# Substitutions in an antibody Fv against a four-helix bundle copper-binding protein

Target, from Nitrososphaerota: MSSTSNPTATLHNPKYVECIEACNHCANACEYCATLCSREEDVKMLLKCIELCEYCADVCRISSKYMSKDSHYAQAICETCAKVCDACAKECESHTNMDHCQQCAQACRQCAEECRKMSR

Starting Fv: VH: QVQLVQSGGEVKKPGASVKVSCKASGYTDDIFSLSWVRQAPGQGLEWMGWINSYRQFPKYAQKVQGRVSMTIDTHTSTANMELRSLRSDDTAVYYCAKPSRGDDGSSKDRGLDVWGQGTTVTVSS VL: DVVMTQSPLSLPVTLGQPASISCRSSQSLVDRDGDNWLSWFQQRPGQSPRRLIYKASNRVSGVPDRFSGSGSGTDFTLKISRVEAEDVGVYYCMQDLQYPRTFGGGTKVEIK

Here is the predicted structure of the unmutated complex.
């Protein structure tokens, strides 16, 4: 029972592990979404989505870094991260015919939820 | 008012290449995406592909895949389509087309709203 | 590829009378929002094509209101309520839901 510990579960700061994982997942999803958006015929309609995905990826990475370092500022950066993830998710959700936008929005919503838990 | 002005007609031999240019004029639109459509004599319209200027990312119709290259130069507002290894069945009028600014709710950058005058390419042995 | 089938191939019409052109797609043209990705184009003799209708039923700005589009799914219709001399030409439907974008074979409208 106790010997089934997952090495991956011990690789992240256990204080923040769920939020770190959500931020890492969201950052990668946003990078890929921005890349795929840049390759669409509709790219002019996606410029805002690309911009927000890039911002979201950056802030998610910074949040993961601060939580990994057990920074005194982890809660503050997560508060900002939640706001950026919500804005990114809202923009991505508006592109209903683009699977990569819908999937990115789901990752952003999950990340924002975890980040809000951290900022309380 | 936006216009697309295409290069002049050309006569080519089989196996050669042709490059058709398409230049936008007017202050209200940059070329963000552009489609190419061709029409063989007495035939209907055939979509060849599109390209976006953001990453110069093209999408080609399978029939011409491997023989066609499309580019957009945003500094000169000029698009180019090159068709290589020409065959007699490539004889056609070649059109460029782009979206209008989409101020009527129709735009998703997929529109074929502004058309060039056409460029006749004749491939004869 | 989505096959687009137009009928009739030739449509002689008396000036002032209505005209109706049919277009059928081999697959549904409905997206997740319920929009039908079907466009209608007009090509007058010696001219470049001109888009008349987008998303099955919406007129492009500047297109006369005698042109109307209808239909959904796989069956679409372009109507001209009163044909004028300037309406002579070939009309094409096109789907732009999937790549490659494909056109119908065209319908030649002529004055009797």
């Amino acid at each position: 029972m106790s010997s089934t510990s997952n090495p991956t579960a011990t690789l992240h700061n256990p204080k923040y592990v769920e939020c770190i994982e959500a931020c890492n997942h969201c950052a990668n999803a946003c990078e890929y979404c921005a890349t795929l958006c840049s390759r669409e015929e509709d790219v002019k309609m996606l410029l805002k989505c690309i911009e927000l995905c890039e911002y979201c990826a950056d802030v998610c990475r910074i949040s993961s870094k601060y939580m990994s370092k057990d920074s005194h500022y982890a809660q503050a950066i997560c508060e900002t991260c939640a706001k950026v993830c919500d804005a990114c998710a809202k923009e991505c959700e508006s592109h209903t015919n683009m699977d990569h936008c819908q999937q990115c929005a789901q990752a952003c919503r999950q990340c924002a939820e975890e980040c809000r838990k951290m900022s309380r | 008012q936006v216009q697309l002005v295409q290069s002049g007609g050309e006569v080519k031999k089989p196996g050669a290449s042709v490059k058709v240019s398409c230049k936008a004029s007017g202050y209200t639109d940059d070329i963000f995406s552009l489609s190419w459509v061709r029409q063989a004599p007495g035939q209907g319209l055939e979509w060849m592909g599109w390209i976006n200027s953001y990453r110069q990312f093209p999408k080609y119709a399978q029939k011409v895949q491997g023989r066609v290259s499309m580019t957009i130069d945003t500094h000169t507002s000029t698009a180019n389509m090159e068709l290589r290894s020409l065959r007699s069945d490539d004889t056609a009028v070649y059109y460029c087309a782009k979206p209008s600014r989409g101020d009527d709710g129709s735009s998703k950058d997929r529109g074929l709203d502004v058309w060039g005058q056409g460029t006749t390419v004749t491939v004869s042995s | 590829d989505v096959v687009m089938t137009q009928s009739p191939l030739s449509l002689p019409v008396t000036l002032g009378q209505p005209a109706s052109i049919s277009c059928r797609s081999s697959q549904s043209l409905v997206d997740r929002d319920g929009d039908n990705w079907l466009s209608w184009f007009q090509q007058r003799p010696g001219q470049s094509p001109r888009r008349l209708i987008y998303k099955a039923s919406n007129r492009v700005s500047g297109v006369p209101d005698r042109f109307s589009g209808s239909g959904s799914g796989t069956d679409f219709t372009l109507k001209i309520s009163r044909v004028e001399a300037e309406d002579v030409g070939v009309y094409y439907c096109m789907q732009d839901l999937q790549y490659p974008r494909t056109f119908g074979g065209g319908t030649k409208v002529e004055i009797k």

The site spanned target S38 to I50, where helical residues flank an acidic E40–E41–D42 loop, and a second patch from T96 to D99. The heavy chain covered most of the first region, while the light chain reached E41 and the second patch.

Antibody residues are labelled heavy or light and numbered sequentially along each chain; unlabelled residues are the target's. All structures and binding changes were computed, and none was measured. Each design was built on and compared with the parent, the best design up to that point.

## Heavy-chain loops over S38 to I50

The first design was heavy N52→Q/heavy D109→N. The asparagine had hydrogen-bonded to the backbone of S38 and E40 and touched V43, and the aspartate had rested against M45. The variant was predicted to be a worse binder than the parent. It had no reliable pose, so contacts could not explain the loss.

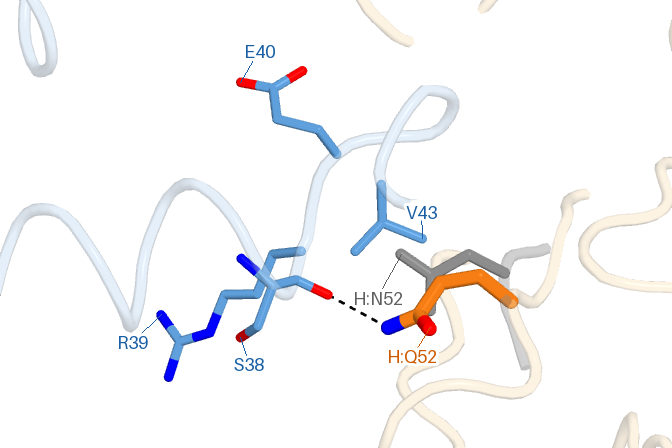
Heavy N52→Q beside S38, R39, E40 and V43, with the old side chain gray, the new one orange and the target's residues blue. These views use one predicted model apiece and draw its polar contacts as dashes; the text follows the consensus of the predictions, so the two can differ.

Heavy F32→G/heavy D109→N removed a ring lying against K44 and L47 and again neutralized the aspartate beside M45. With these made, the Fv was expected to grip the target more loosely than the parent. Its placement was uncertain. Lost nonpolar contact was one possible cause, and the repeated substitution at heavy 109 another.

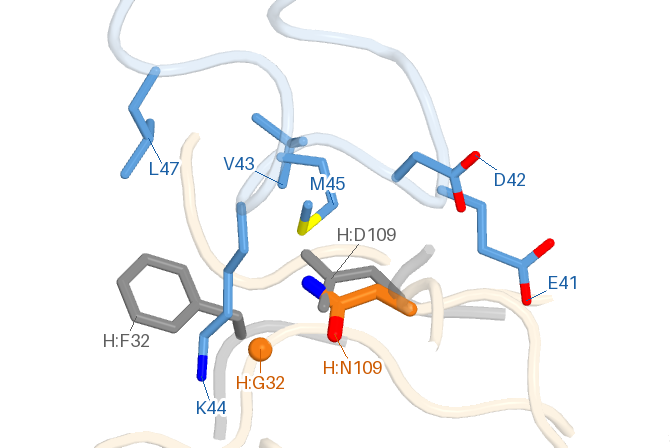
Heavy F32→G and heavy D109→N near D42, K44, M45 and L47.

In heavy Y54→R/heavy R110→G, the outgoing tyrosine had covered S38, V43, L47 and I50, and the arginine had touched E41 and formed a salt bridge with D42. This was a far weaker binder in the prediction, with no dependable pose. A charge would be expected to suit that largely nonpolar patch poorly, and glycine could not pair with D42.

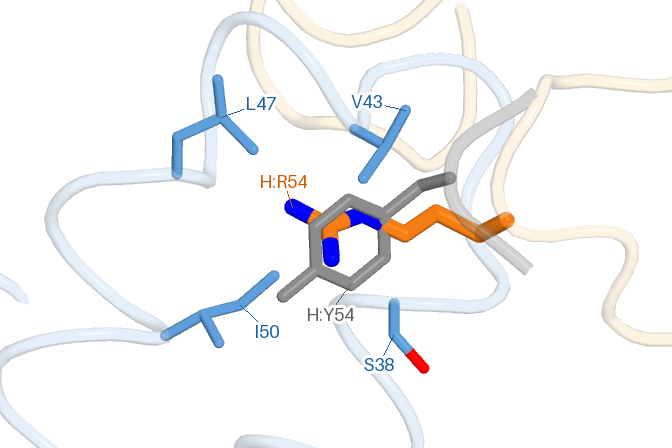
Heavy Y54→R laid onto the parent's pose, with S38, V43, L47 and I50.

## Around the acidic loop

Heavy P99→K/heavy K108→T changed CDR-H3 residues that had made no consistent contact with the target. The pair left the modelled hold tighter, and this design became the parent. Heavy K99 formed a salt bridge with D42, which heavy R110 released and heavy T108 only grazed. Heavy D29 now met K44, heavy S35 hydrogen-bonded to E41, and heavy R101 no longer sat near the like charge of K44. Better charge matching probably helped, though the substitutions were not tested separately.

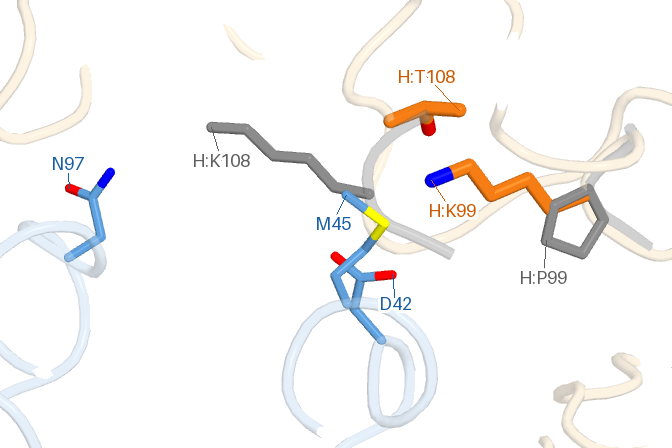
Heavy P99→K and heavy K108→T with D42, M45 and N97.

Heavy N52→Q/heavy T108→K revisited the asparagine that bonded to the S38 and E40 backbone and reverted the threonine at the edge of D42. Predicted binding improved, and both substitutions were carried forward. Heavy Q52 kept the backbone hydrogen bonds but left V43, and heavy K108 just brushed N97. These contacts did not explain the gain. Glutamine was evidently acceptable here, so the first design's loss may have reflected heavy D109→N or the earlier background.

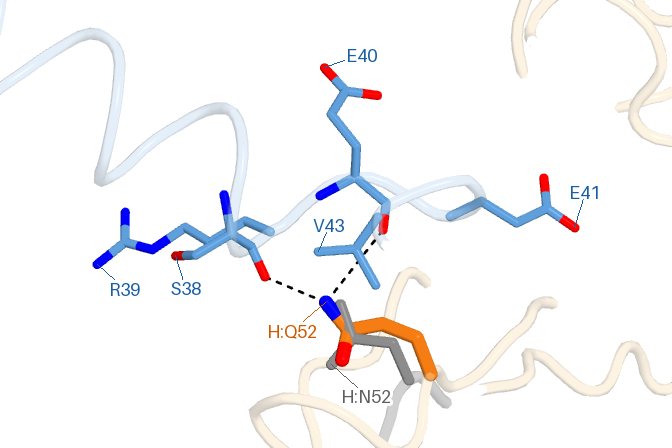
Heavy N52→Q with S38, R39, E40, E41 and V43.

## Packing residues and light-chain contacts

Heavy I31→A/heavy F57→L shortened an isoleucine against K44 and L47 and replaced the ring against R39. The variant was computed to be a much worse binder than the parent and could not be placed with confidence. Both residues stayed nonpolar, which suggested that size or shape mattered at one or both positions.

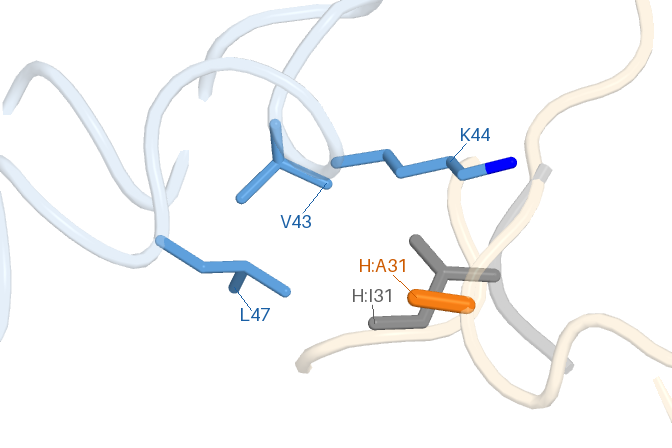
Heavy I31→A near V43, K44 and L47.

Heavy Y54→W/light Y99→H exchanged the tyrosine on the V43, L47 and I50 patch and the tyrosine hydrogen-bonded to E41. The Fv was then predicted to grip far more loosely, and no trustworthy pose emerged. Tryptophan may have fitted the patch less well, or the shorter histidine may have fallen short of E41.

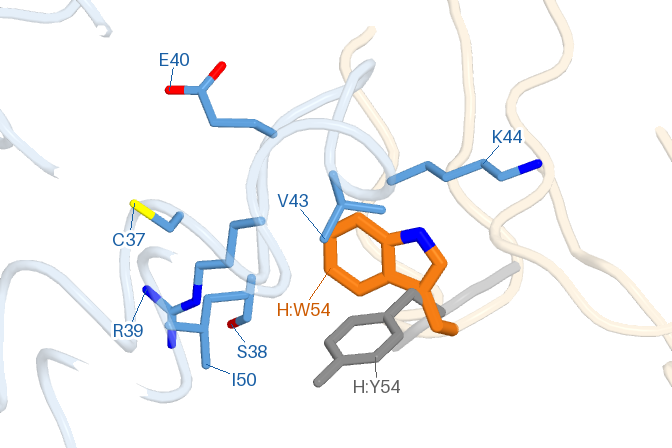
Heavy Y54→W laid onto the parent's pose, with S38, R39, V43, K44 and I50.

Heavy S107→N/light D31→Y altered a serine that skimmed D42, M45 and H95 and an aspartate that touched and hydrogen-bonded to N97. This was a weaker binder than the parent in the model. Heavy N107 remained peripheral. Light Y31 still lay against N97 and bonded to its backbone, but neighbouring light R32 lost its own backbone bond to N97. The bulky ring may have disturbed a closely fitted polar network.

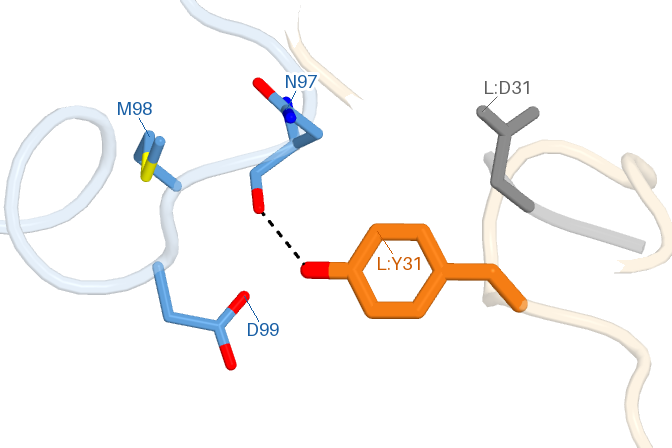
Light D31→Y with N97, M98 and D99.

Heavy Y54→L/heavy R110→N replaced the tyrosine spanning S38, V43, L47 and I50 and an arginine that, in this parent, rested on D42. The predicted hold became much looser, and the pose shifted. Heavy L54 reached only S38 and V43, while heavy N110 lay against E41. Leucine seemed too short to cover the patch, although losing a positive charge by the acidic loop could also have contributed.

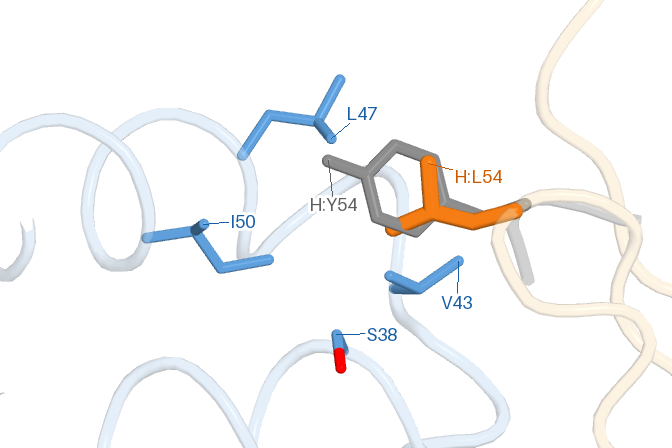
Heavy Y54→L with S38, V43, L47 and I50.

## Charged contacts on either side of the site

Heavy D29→G/light R32→L removed an aspartate paired with K44 and an arginine paired with D99. The arginine had also hydrogen-bonded to the T96 backbone and, through its own backbone, to N97. Computed binding got much worse. Heavy G29 and light L32 hardly reached K44 and T96, respectively. Heavy D103 came against K44, but heavy I31 left L47, heavy S33 left E41 and light D31 lost its bond to N97. Losing salt bridges on both flanks probably loosened the wider interface.

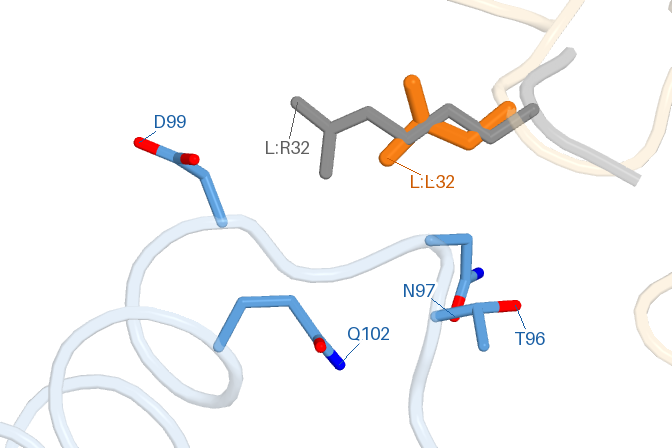
Light R32→L with T96, N97, D99 and Q102.

Heavy F57→D/light R32→L put a carboxylate in place of the ring on R39 and again removed the arginine serving T96, N97 and D99. The variant was predicted to be a far worse binder than the parent and had no well-defined pose. Any attraction between aspartate and R39 apparently failed to make up for the missing ring, the missing arginine, or both.

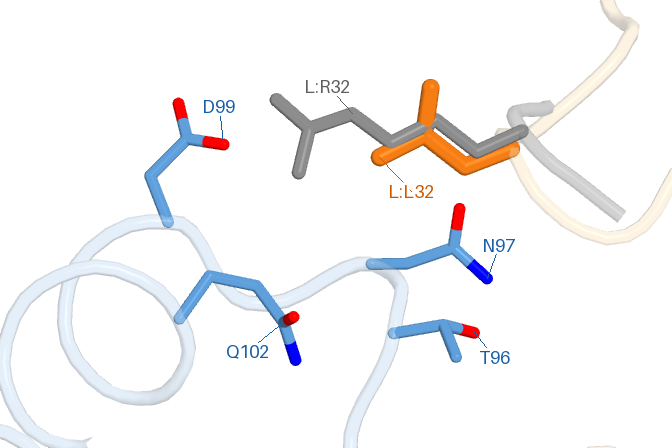
Light R32→L laid onto the parent's pose, with T96, N97, D99 and Q102.

## The heavy chain around E41 to M45

Heavy P58→A/heavy R101→Y changed residues with no lasting target contact in the parent. With both made, the Fv was expected to grip more tightly, and it became the new parent. Heavy A58 stayed off the target, whereas heavy Y101 hydrogen-bonded to D42 and packed against K44 and M45. A neutral ring with a hydroxyl suited this mix of acid, base and nonpolar surface. It was the likelier source of the gain, though an indirect effect of removing the proline remained possible.

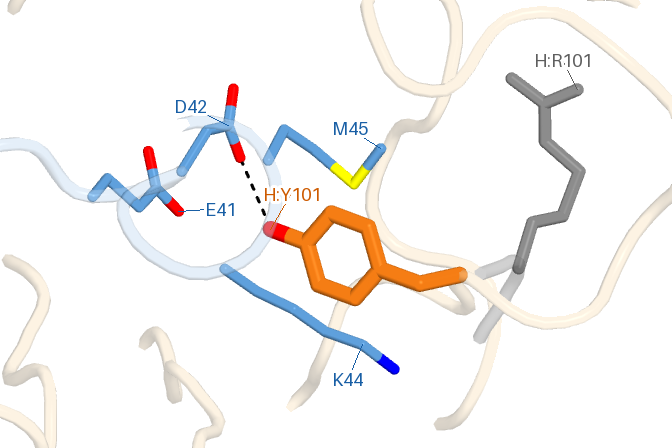
Heavy R101→Y with E41, D42, K44 and M45.

Heavy I31→F/heavy S33→F enlarged the isoleucine against K44 and a serine that touched E41 and bonded to its backbone. The result was a weaker predicted binder than the parent. Heavy F31 lost steady contact, and heavy F33 touched E41 without the hydrogen bond. Heavy Y101 also gave up its D42 bond and M45 contact. New contacts from heavy R55 to E54, heavy K99 to E41 and heavy S107 to D42 did not compensate. The rings may have crowded the neighbouring loops.

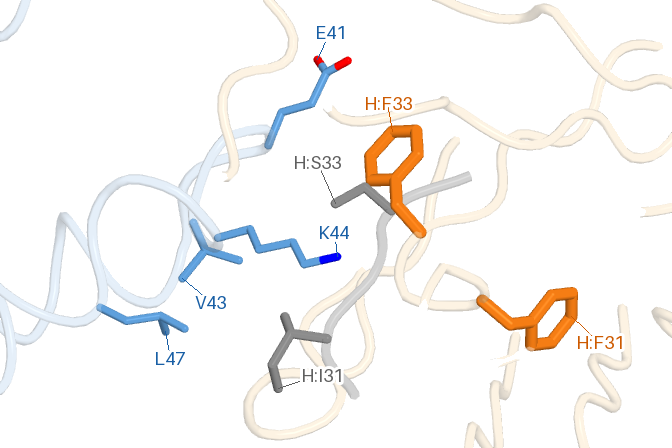
Heavy I31→F and heavy S33→F with E41, V43, K44 and L47.

## The nonpolar patch and the T96 to D99 patch

Heavy Y54→L/light R32→I replaced the tyrosine over S38, V43, L47 and I50 and the arginine engaging T96, N97 and D99. This left the modelled hold looser than the parent's. Leucine again missed L47 and I50, and isoleucine only skimmed T96 and N97. Heavy F32 settled against K44 and L47, but that apparently did not offset the lost coverage and polar bonds.

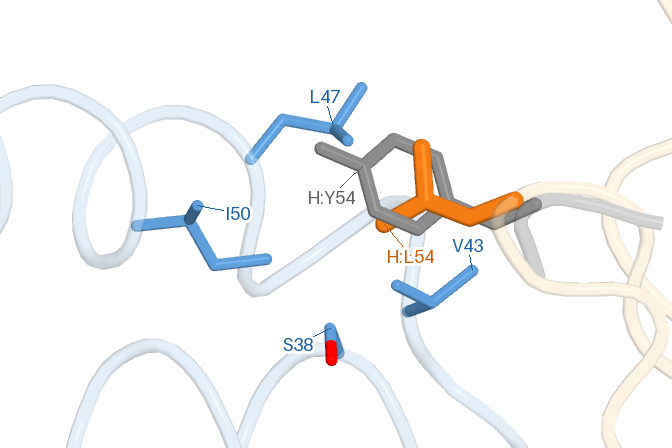
Heavy Y54→L beside S38, V43, L47 and I50.

Heavy Y54→W/light R32→K changed the same residues, keeping an aromatic ring on the nonpolar patch and a positive charge by D99. Predicted binding got worse. Heavy W54 covered S38, V43 and L47 but not I50. Light K32 kept the D99 salt bridge but lost the T96 and N97 contacts. Chemical class alone thus seemed insufficient at one or both positions.

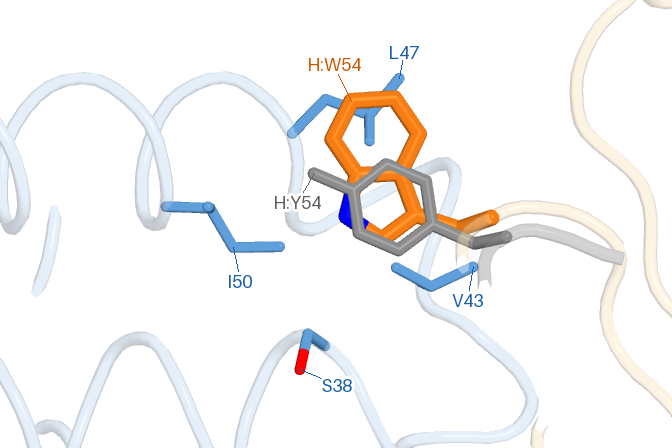
Heavy Y54→W beside S38, V43, L47 and I50.

## What the target wants from a binder

The best design carried heavy N52→Q/heavy P58→A/heavy P99→K/heavy R101→Y. It was predicted to bind far better than the starting Fv, with moderate confidence in its interface.

Final Fv: VH: QVQLVQSGGEVKKPGASVKVSCKASGYTDDIFSLSWVRQAPGQGLEWMGWIQSYRQFAKYAQKVQGRVSMTIDTHTSTANMELRSLRSDDTAVYYCAKKSYGDDGSSKDRGLDVWGQGTTVTVSS VL: DVVMTQSPLSLPVTLGQPASISCRSSQSLVDRDGDNWLSWFQQRPGQSPRRLIYKASNRVSGVPDRFSGSGSGTDFTLKISRVEAEDVGVYYCMQDLQYPRTFGGGTKVEIK

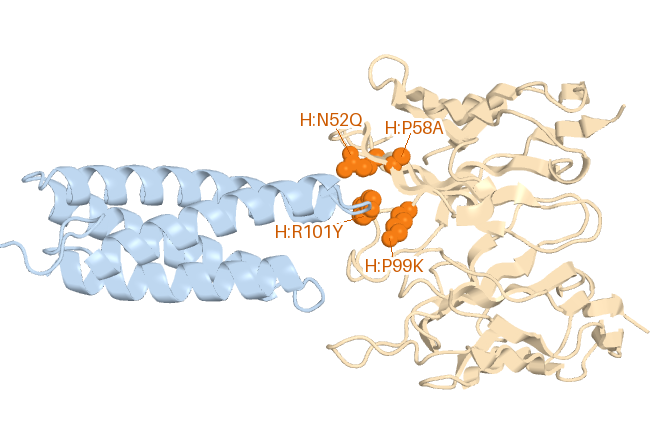
The final complex, with the target pale blue, the Fv pale orange and side chains that differ from the start as orange spheres.

At the acidic loop, the predictions favored positive charges and hydrogen-bond donors: heavy K99 for D42, and light R101, light Y99 and a small heavy S33 for E41. Heavy Q52 bonded to the S38 and E40 backbone, and heavy W50 lay against E40 and E41. Around K44 they favored an acid at heavy 29, isoleucine at heavy 31 and a tyrosine at heavy 101 that also reached D42 and M45.

The helical surface was best served by aromatic rings, with heavy Y54 spanning S38, V43, L47 and I50 and heavy F57 against R39. At the second patch, the preferred arrangement was light R32, linking T96, N97 and D99, between the compact hydrogen-bonding light D31 and light D33.

The predictions argued against replacing heavy Y54 or light R32 even with similar residues, removing the ring at heavy 57, adding bulk at heavy 31, heavy 33 or light 31, and neutralizing heavy D109. Because substitutions always came in pairs, these position-by-position preferences remained inferences.